# Shaping a minibinder against an archaeal pentapeptide repeat protein

The target is a pentapeptide repeat-containing protein from a Euryarchaeota archaeon: MNETVAGLYIMLGENATLVQQLQSELVIQENLAIHWRDAAENNSANGWSNYLAGTDLSGADLTGALLVGASLYGTVLTHAYLGGVNLSDTDMRYADLRDAYLGYADLTGADTYQIRLDRVTWDNTICPDGTNSNDNGNTCVNNL

The starting binder has 63 residues: SLSESEKELIALRKRFAEVFDELEEEEDSGEPDEERIKELKAELKKLIVRILKVQAIVEEENQ

The two are predicted to dock like this:
């Protein structure tokens, strides 16, 4: 793989983390364009889950999707079906999961700063702290 | 030789790049067609979802 392109990607990711400002939406859009072009040009078989930040996946059926460790920073997942999906160690800061289905999903170790979880369906969901939603009053909102 | 899932993944990635390029051209045009942009974004969403699912299959095949 082209190490120069990968190095640029890492540097942009680090800089985006350091810059939390009103113009972050524009930076996210530019990063998405860079990420998708890099994936297309380099034929990378790995790491497509790292290109999801800021994307609109509302209503998507993600059953069986490879999402462990994915960057879902600011990703729109409203009404998404994530049943049984392994979401462990994901970056879900600012992600919007309102009205999503998370039954049997595994959120162990997810970073949930400012996550939106209104009206999520929880059922045997492994919460970010490793506990089971059914033991937490059928929710993970107090176990993030 | 490539498995059927590996062949599909390659085709999906090529299609994604084509759709993404078309979306960028439309967004950068002097008269963007908003209906076309919505169609292209919907297609990208479908492709992302399928890529992630086929990628999981390929990863399992290679274990």
């Amino acid at each position: 793989m082209n190490e120069t392109v990968a190095g640029l990607y890492i540097m942009l990711g680090e800089n985006a983390t350091l810059v939390q400002q009103l113009q972050s939406e524009l930076v996210i859009q530019e990063n998405l364009a860079i990420h998708w072009r890099d994936a297309a040009e380099n034929n990378s078989a790995n790491g497509w889950s790292n290109y999801l930040a800021g994307t609109d996946l509302s209503g998507a059926d993600l059953t069986g999707a490879l999402l462990v460790g994915a960057s879902l920073y600011g990703t729109v997942l409203t009404h998404a079906y994530l049943g049984g999906v392994n979401l462990s160690d994901t970056d879900m800061r600012y992600a919007d999961l309102r009205d999503a289905y998370l039954g049997y999903a595994d959120l162990t170790g997810a970073d949930t700063y400012q996550i939106r979880l209104d009206r999520v369906t929880w059922d045997n969901t492994i919460c970010p702290d490793g506990t089971n939603s059914n033991d937490n009053g059928n929710t993970c909102v107090n176990n993030l | 030789s490539l498995s059927e899932s590996e062949k599909e993944l390659i085709a999906l990635r090529k299609r994604f790049a084509e759709v993404f390029d078309e979306l960028e051209e439309e967004e950068d045009s002097g008269e963007p067609d908003e209906e076309r942009i919505k169609e292209l974004k919907a297609e990208l969403k479908k492709l992302i979802v399928r890529i992630l699912k086929v990628q999981a299959i390929v990863e399992e095949e290679n274990q």

The site spans a helical stretch of the target, including A33, W36 and R37, and the loops from about N43 to L67. The binder's first helix lies along the helical stretch and reaches target S44, A45 and W48, while its second crosses the loops from D56 to L66. All structures and changes in binding here are computed, and none has been checked by experiment.

## 1. R13→A/I51→V

The binder bearing R13→A/I51→V is predicted to hold the target about as well as the starting design. Alanine gives up arginine's hydrogen bonds to the target backbone at S44 and A45, but meets W36 and A40. Valine keeps target W48 and adds W36. The new nonpolar contacts may offset the lost polar ones.

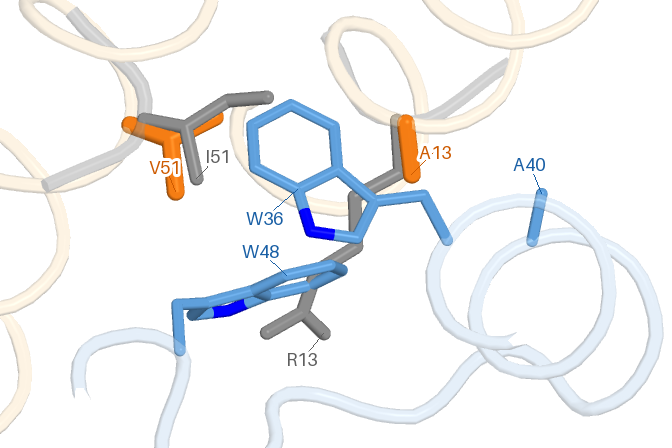
R13→A/I51→V near target W36, A40 and W48, with the old binder overlaid on the new pose, old side chains gray, new ones orange and target residues blue. These views use one predicted model apiece and draw its polar contacts as dashes; the description keeps to bonds found in a majority of the models.

## 2. K53→S

The computed verdict on K53→S is poorer binding. On the second helix, lysine hydrogen-bonds to the backbone of target D61 and T63, pairs with the D61 carboxylate and lies against L62 and A65. The variant cannot be placed reliably, but serine is presumably too short to do these jobs.

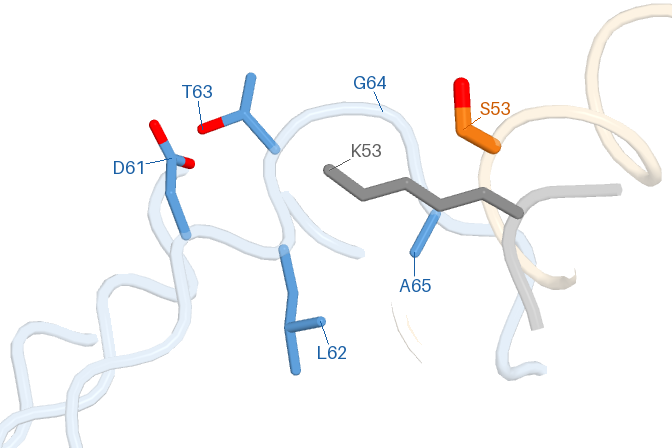
K53→S beside the target loop from D61 to A65.

## 3. R13→L/E24→W

After R13→L/E24→W, predicted affinity is lower. These first-helix swaps remove the groups that bond to the target's S44 and A45 backbone and pair with its R37. No trustworthy pose emerges. Variant 1 loses those same interactions at no net cost, so the shapes of the new side chains may be the trouble.

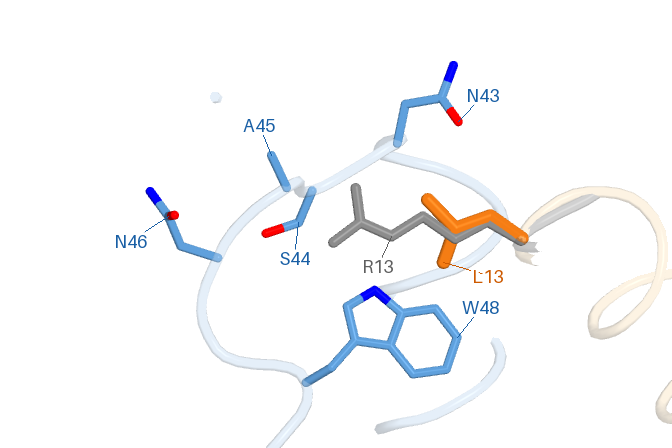
R13→L, overlaid on the earlier pose, beside target S44, A45 and W48.

## 4. F16→Y

With F16→Y, the binder is expected to grip the target better, and it becomes the current lead. Phenylalanine on the first helix rests against target W36 and W48, whereas tyrosine finds no consistent partner. Binder I10 gains target N43, but other W48 contacts and binder K53's salt bridge disappear. The contacts don't explain this gain.

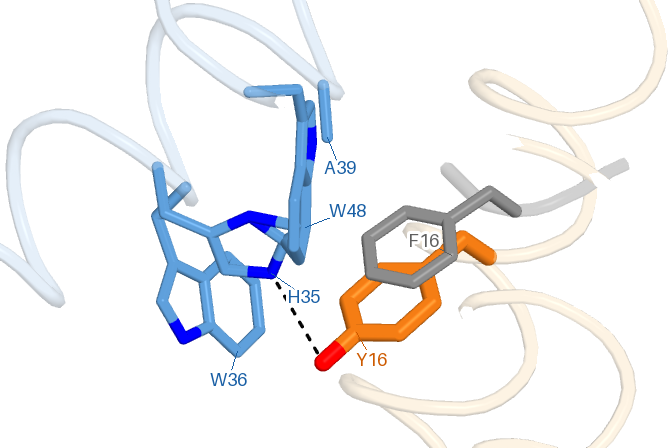
F16→Y near target H35, W36, A39 and W48.

## 5. V49→A/E59→L

For V49→A/E59→L, the prediction is much poorer binding, with no dependable pose. Both sit on the second helix, where valine covers target L62 and glutamate has no regular partner. Trimming that hydrophobic contact is the likelier cause, though the swaps are not tested apart.

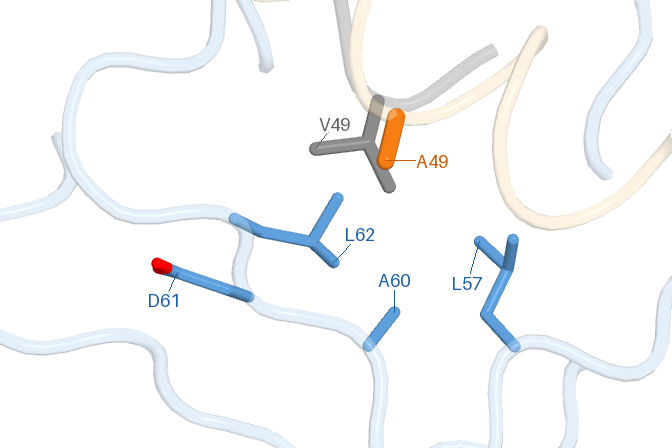
V49→A near target L57, A60, D61 and L62.

## 6. I48→H

After I48→H, modelled affinity drops. Isoleucine on the second helix touches target L57, and histidine shifts to target L52. A polar ring probably suits this leucine-lined patch less well. Binder K53 also loses its bond to the target's T63 backbone, and binder E24 comes close to the like-charged target E30.

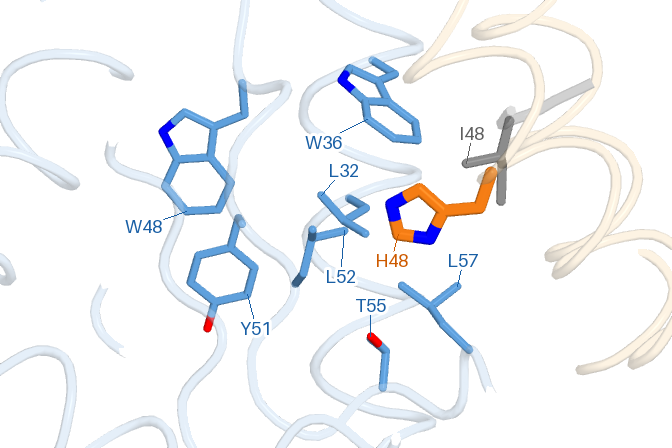
I48→H among target L32, W36, W48, L52 and L57.

## 7. E24→K/E27→K

The binder bearing E24→K/E27→K is predicted to bind more tightly and takes over as the current lead, keeping Y16. Neither glutamate, late in the first helix, has a stable contact in the previous lead. Now K24 forms a salt bridge with target E30, and K27 lies against target L26. Positive charge plausibly suits this acidic neighborhood, though the credit cannot be divided.

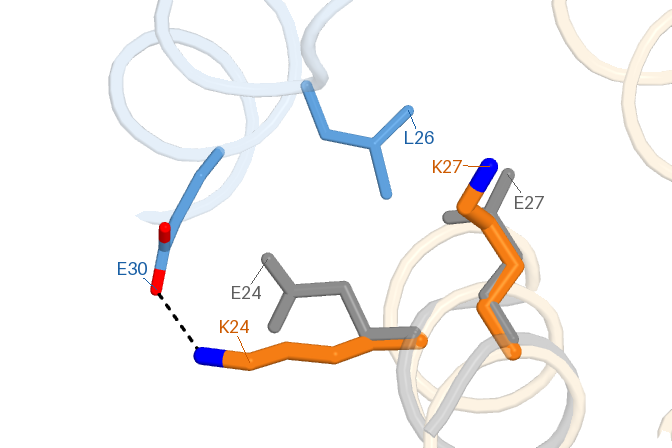
E24→K/E27→K near target L26 and E30, with the old binder overlaid on the new pose.

## 8. R13→F/K24→I

R13→F/K24→I leaves predicted binding essentially unaffected, so the current lead stays. Phenylalanine keeps target W36 and trades hydrogen bonds to the A45 and N46 backbone for contact with A39, A45 and G47. Isoleucine exchanges the target E30 salt bridge for contact with L26. Nonpolar packing may be compensating, as may a new salt bridge from binder K41 to target E25.

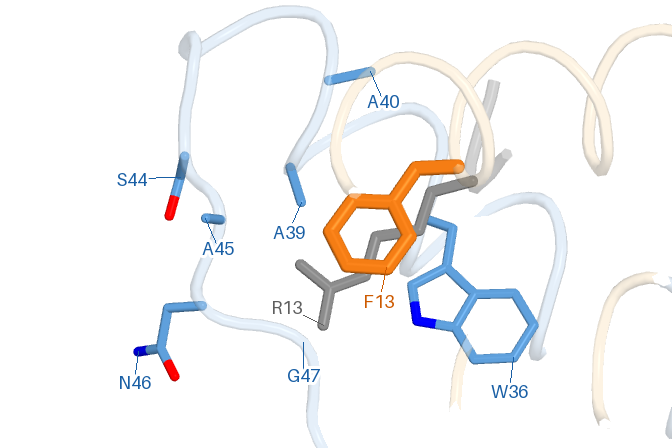
R13→F among target W36, A39, A40, A45 and G47.

## 9. D21→E/A56→V

After D21→E/A56→V, computed affinity is far lower. Aspartate on the first helix pairs with target R37, which the longer glutamate only grazes. On the second helix, valine adds target A65 to alanine's L66 contact, but binder L52 loses its backbone hydrogen bond to L66 and binder V49 leaves target L62. The extra bulk may push the helix off the loop, although the broken salt bridge could matter as much.

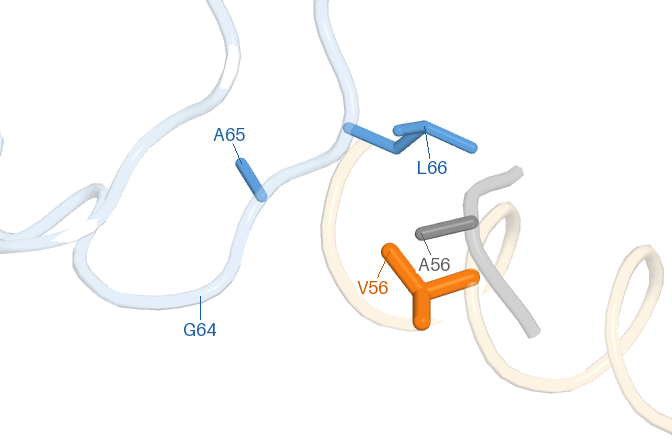
A56→V beside target G64, A65 and L66.

## 10. A17→M/L52→A

The A17→M/L52→A variant is expected to hold the target far less well, and its placement is uncertain. In the current lead, A17 sits close against target A33 and R37, while binder L52 nestles among target N50, L52, A65 and L67. Methionine may crowd the first spot, and alanine may leave a cavity in the second.

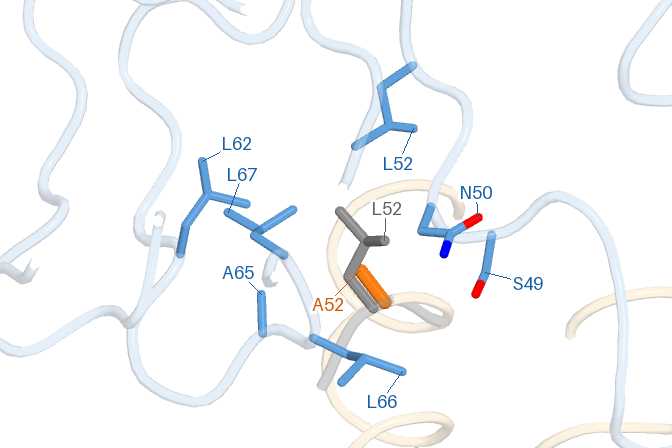
Binder L52→A among target N50, L52, A65, L66 and L67.

## 11. R13→E/L52→H

The modelled result of R13→E/L52→H is much weaker binding, again without a credible pose. Glutamate cannot donate the hydrogen bonds that arginine offers the target backbone at A45 and N46. Histidine puts a polar ring into the largely hydrophobic pocket that binder L52 fills. Either could be responsible.

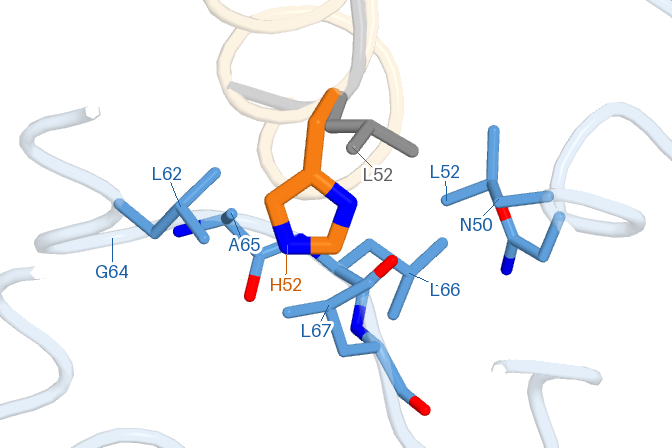
Binder L52→H, overlaid on the earlier pose, near target N50, L52, A65 and L67.

## 12. L52→P

After L52→P alone, predicted affinity falls steeply. Proline keeps target A65 and the backbone bond to L66, but loses target N50, L52 and L67. It probably both underfills the pocket and strains the second helix, so this position appears to matter in its own right.

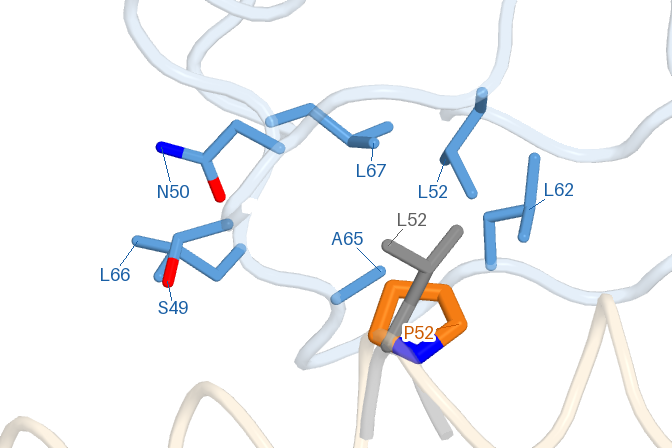
Binder L52→P facing target N50, L52, A65, L66 and L67.

## 13. E6→Q/R13→M

The binder bearing E6→Q/R13→M is predicted to bind better and becomes the current lead, retaining Y16, K24 and K27. Near the start of the first helix, glutamine keeps target A45 and adds a hydrogen bond to N46. Methionine gives up arginine's backbone bonds but lies across target W36, A39 and A40. A flexible hydrophobic chain seems to suit that shallow surface, though neither swap is tested alone.

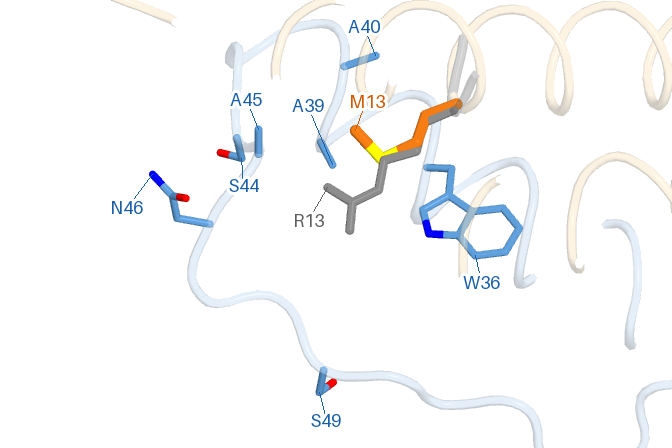
R13→M near target W36, A39, A40, A45 and N46.

## 14. L23→K/K53→M

For L23→K/K53→M, the forecast is much poorer binding. Leucine on the first helix rests on target L26, whereas lysine only brushes Q29. Methionine lies along the target loop from L62 to A65 but cannot reproduce lysine's bonds to the D61 and T63 backbone. Together with K53→S, this suggests that the amino group matters, though losing leucine may contribute.

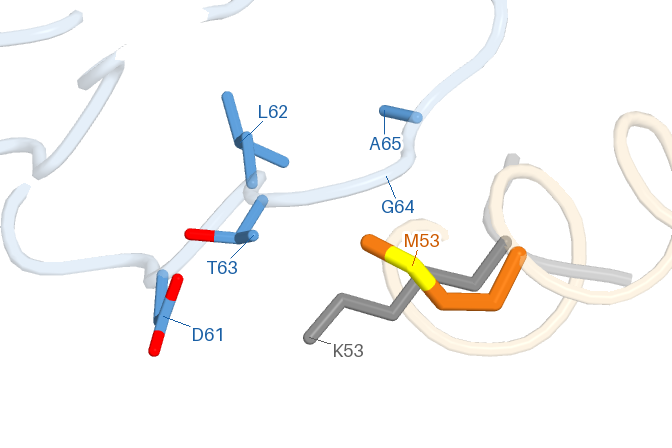
K53→M along the target loop from D61 to A65.

## 15. F20→I

After F20→I, expected affinity is lower. The phenyl ring on the first helix spans target L26, Q29, E30 and A33, and isoleucine keeps all but L26. Binder Q6 also loses its bond to target N46, and binder M13 loses A40. The shorter, branched chain may seat the helix less well.

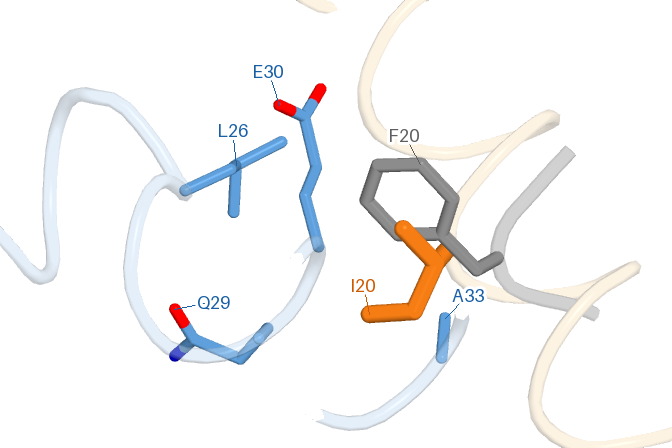
F20→I against target L26, Q29, E30 and A33.

## 16. L23→W/K45→Y

The L23→W/K45→Y binder is predicted to cling far more weakly. Tryptophan keeps target L26 and adds E25 and Q29, although binder K27 loses its contacts nearby. On the second helix, K45 pairs with target D56, lies against L57 and hydrogen-bonds to S58. Tyrosine abandons all this for a bond to target Q29, which is probably the larger cost.

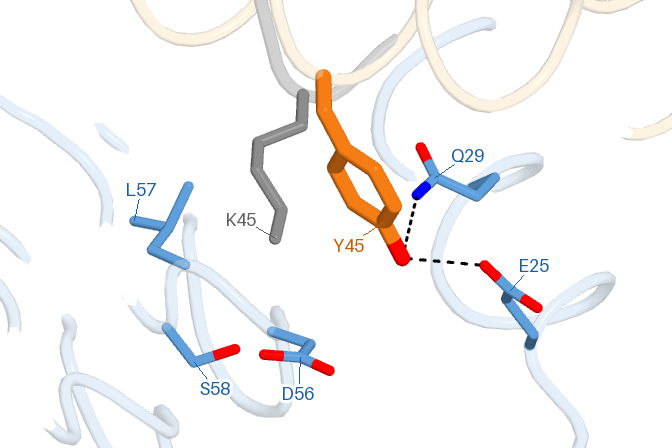
K45→Y near target E25, Q29, D56, L57 and S58.

## 17. M13→F/F20→Y

The computed outcome of M13→F/F20→Y is weaker binding. Phenylalanine at 13 keeps target W36 and A39 but loses A40, while tyrosine at 20 touches the same residues as before. The bonds from binder Q6 to target N46 and binder K27 to target S24 vanish, perhaps reflecting a small shift of the helix. The cause is unclear, since variant 8 accommodates F13.

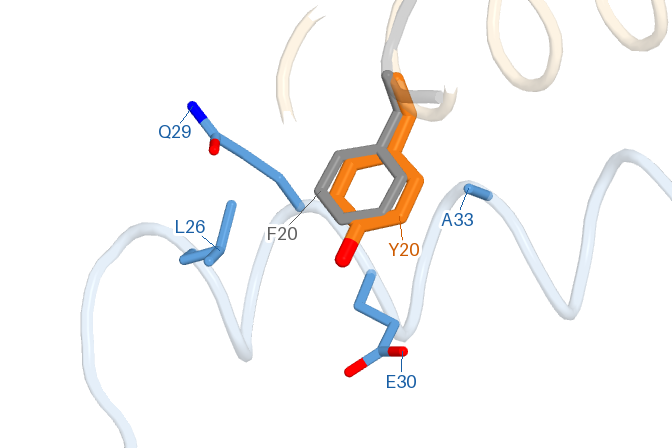
F20→Y against target L26, Q29, E30 and A33.

## 18. I10→H/V58→W

After I10→H/V58→W, predicted affinity declines. Histidine on the first helix keeps target A40 and N43 but loses A45. Tryptophan on the second reaches A45, which valine only skims, while binder Q6 and L9 lose it and the Q6 bond to target N46 goes too. The large ring may be displacing the first helix, or histidine may simply fit less well.

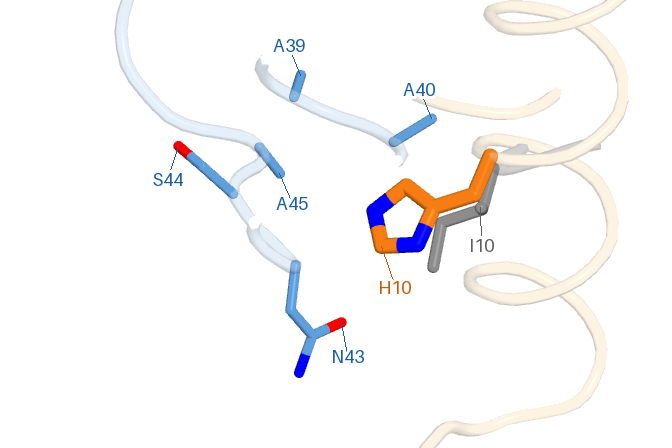
I10→H near target A40, N43 and A45.

## What this target wants from a binder

The best design is variant 13, which carries E6→Q/R13→M/F16→Y/E24→K/E27→K and is predicted, with a confidently modelled interface, to bind far better than the start: SLSESQKELIALMKRYAEVFDELKEEKDSGEPDEERIKELKAELKKLIVRILKVQAIVEEENQ

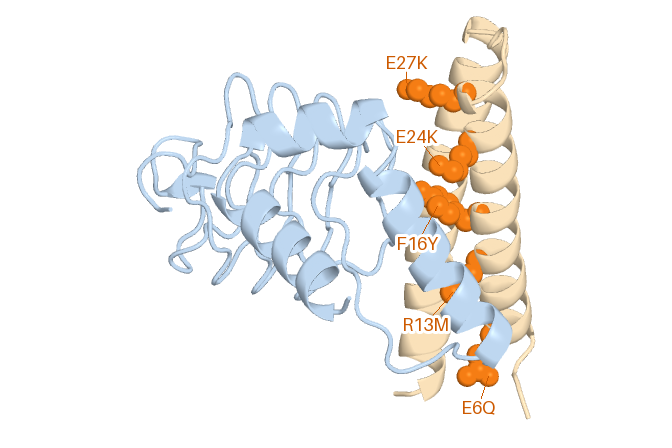
The final complex, with the target pale blue, the binder pale orange and the side chains that differ from the start as orange spheres.

On the binder's second helix, the predictions favor keeping the original residues. Leucine at 52 fills the pocket by target A65 and L67, and aliphatic I48 and V49 cover target L57 and L62. Lysines flank this patch, with K45 bonding to target D56 and S58, and K53 to the backbone at D61 and T63. The evidence is most direct for 48, 52 and 53, each changed alone.

On the first helix, they favor phenylalanine at 20 and tyrosine at 16, which ends up against target L32, A33 and W36. Methionine at 13 paired with glutamine at 6 does well, although 13 accepts other nonpolar residues in some combinations. Lysines at 24 and 27 are favored over glutamates, even though K24's salt bridge does not persist in the final model.

The predictions argue against shortening the lysine at 53, putting proline at 52, or placing a polar ring at 48. More tentatively, from paired swaps, they discourage extra bulk at 17, 56 and 58, a smaller residue at 49, a longer acid at 21, and replacing I10, L23 or K45. Touching more of the target does not by itself improve predicted binding, especially when a well-placed hydrogen bond or salt bridge is given up for it.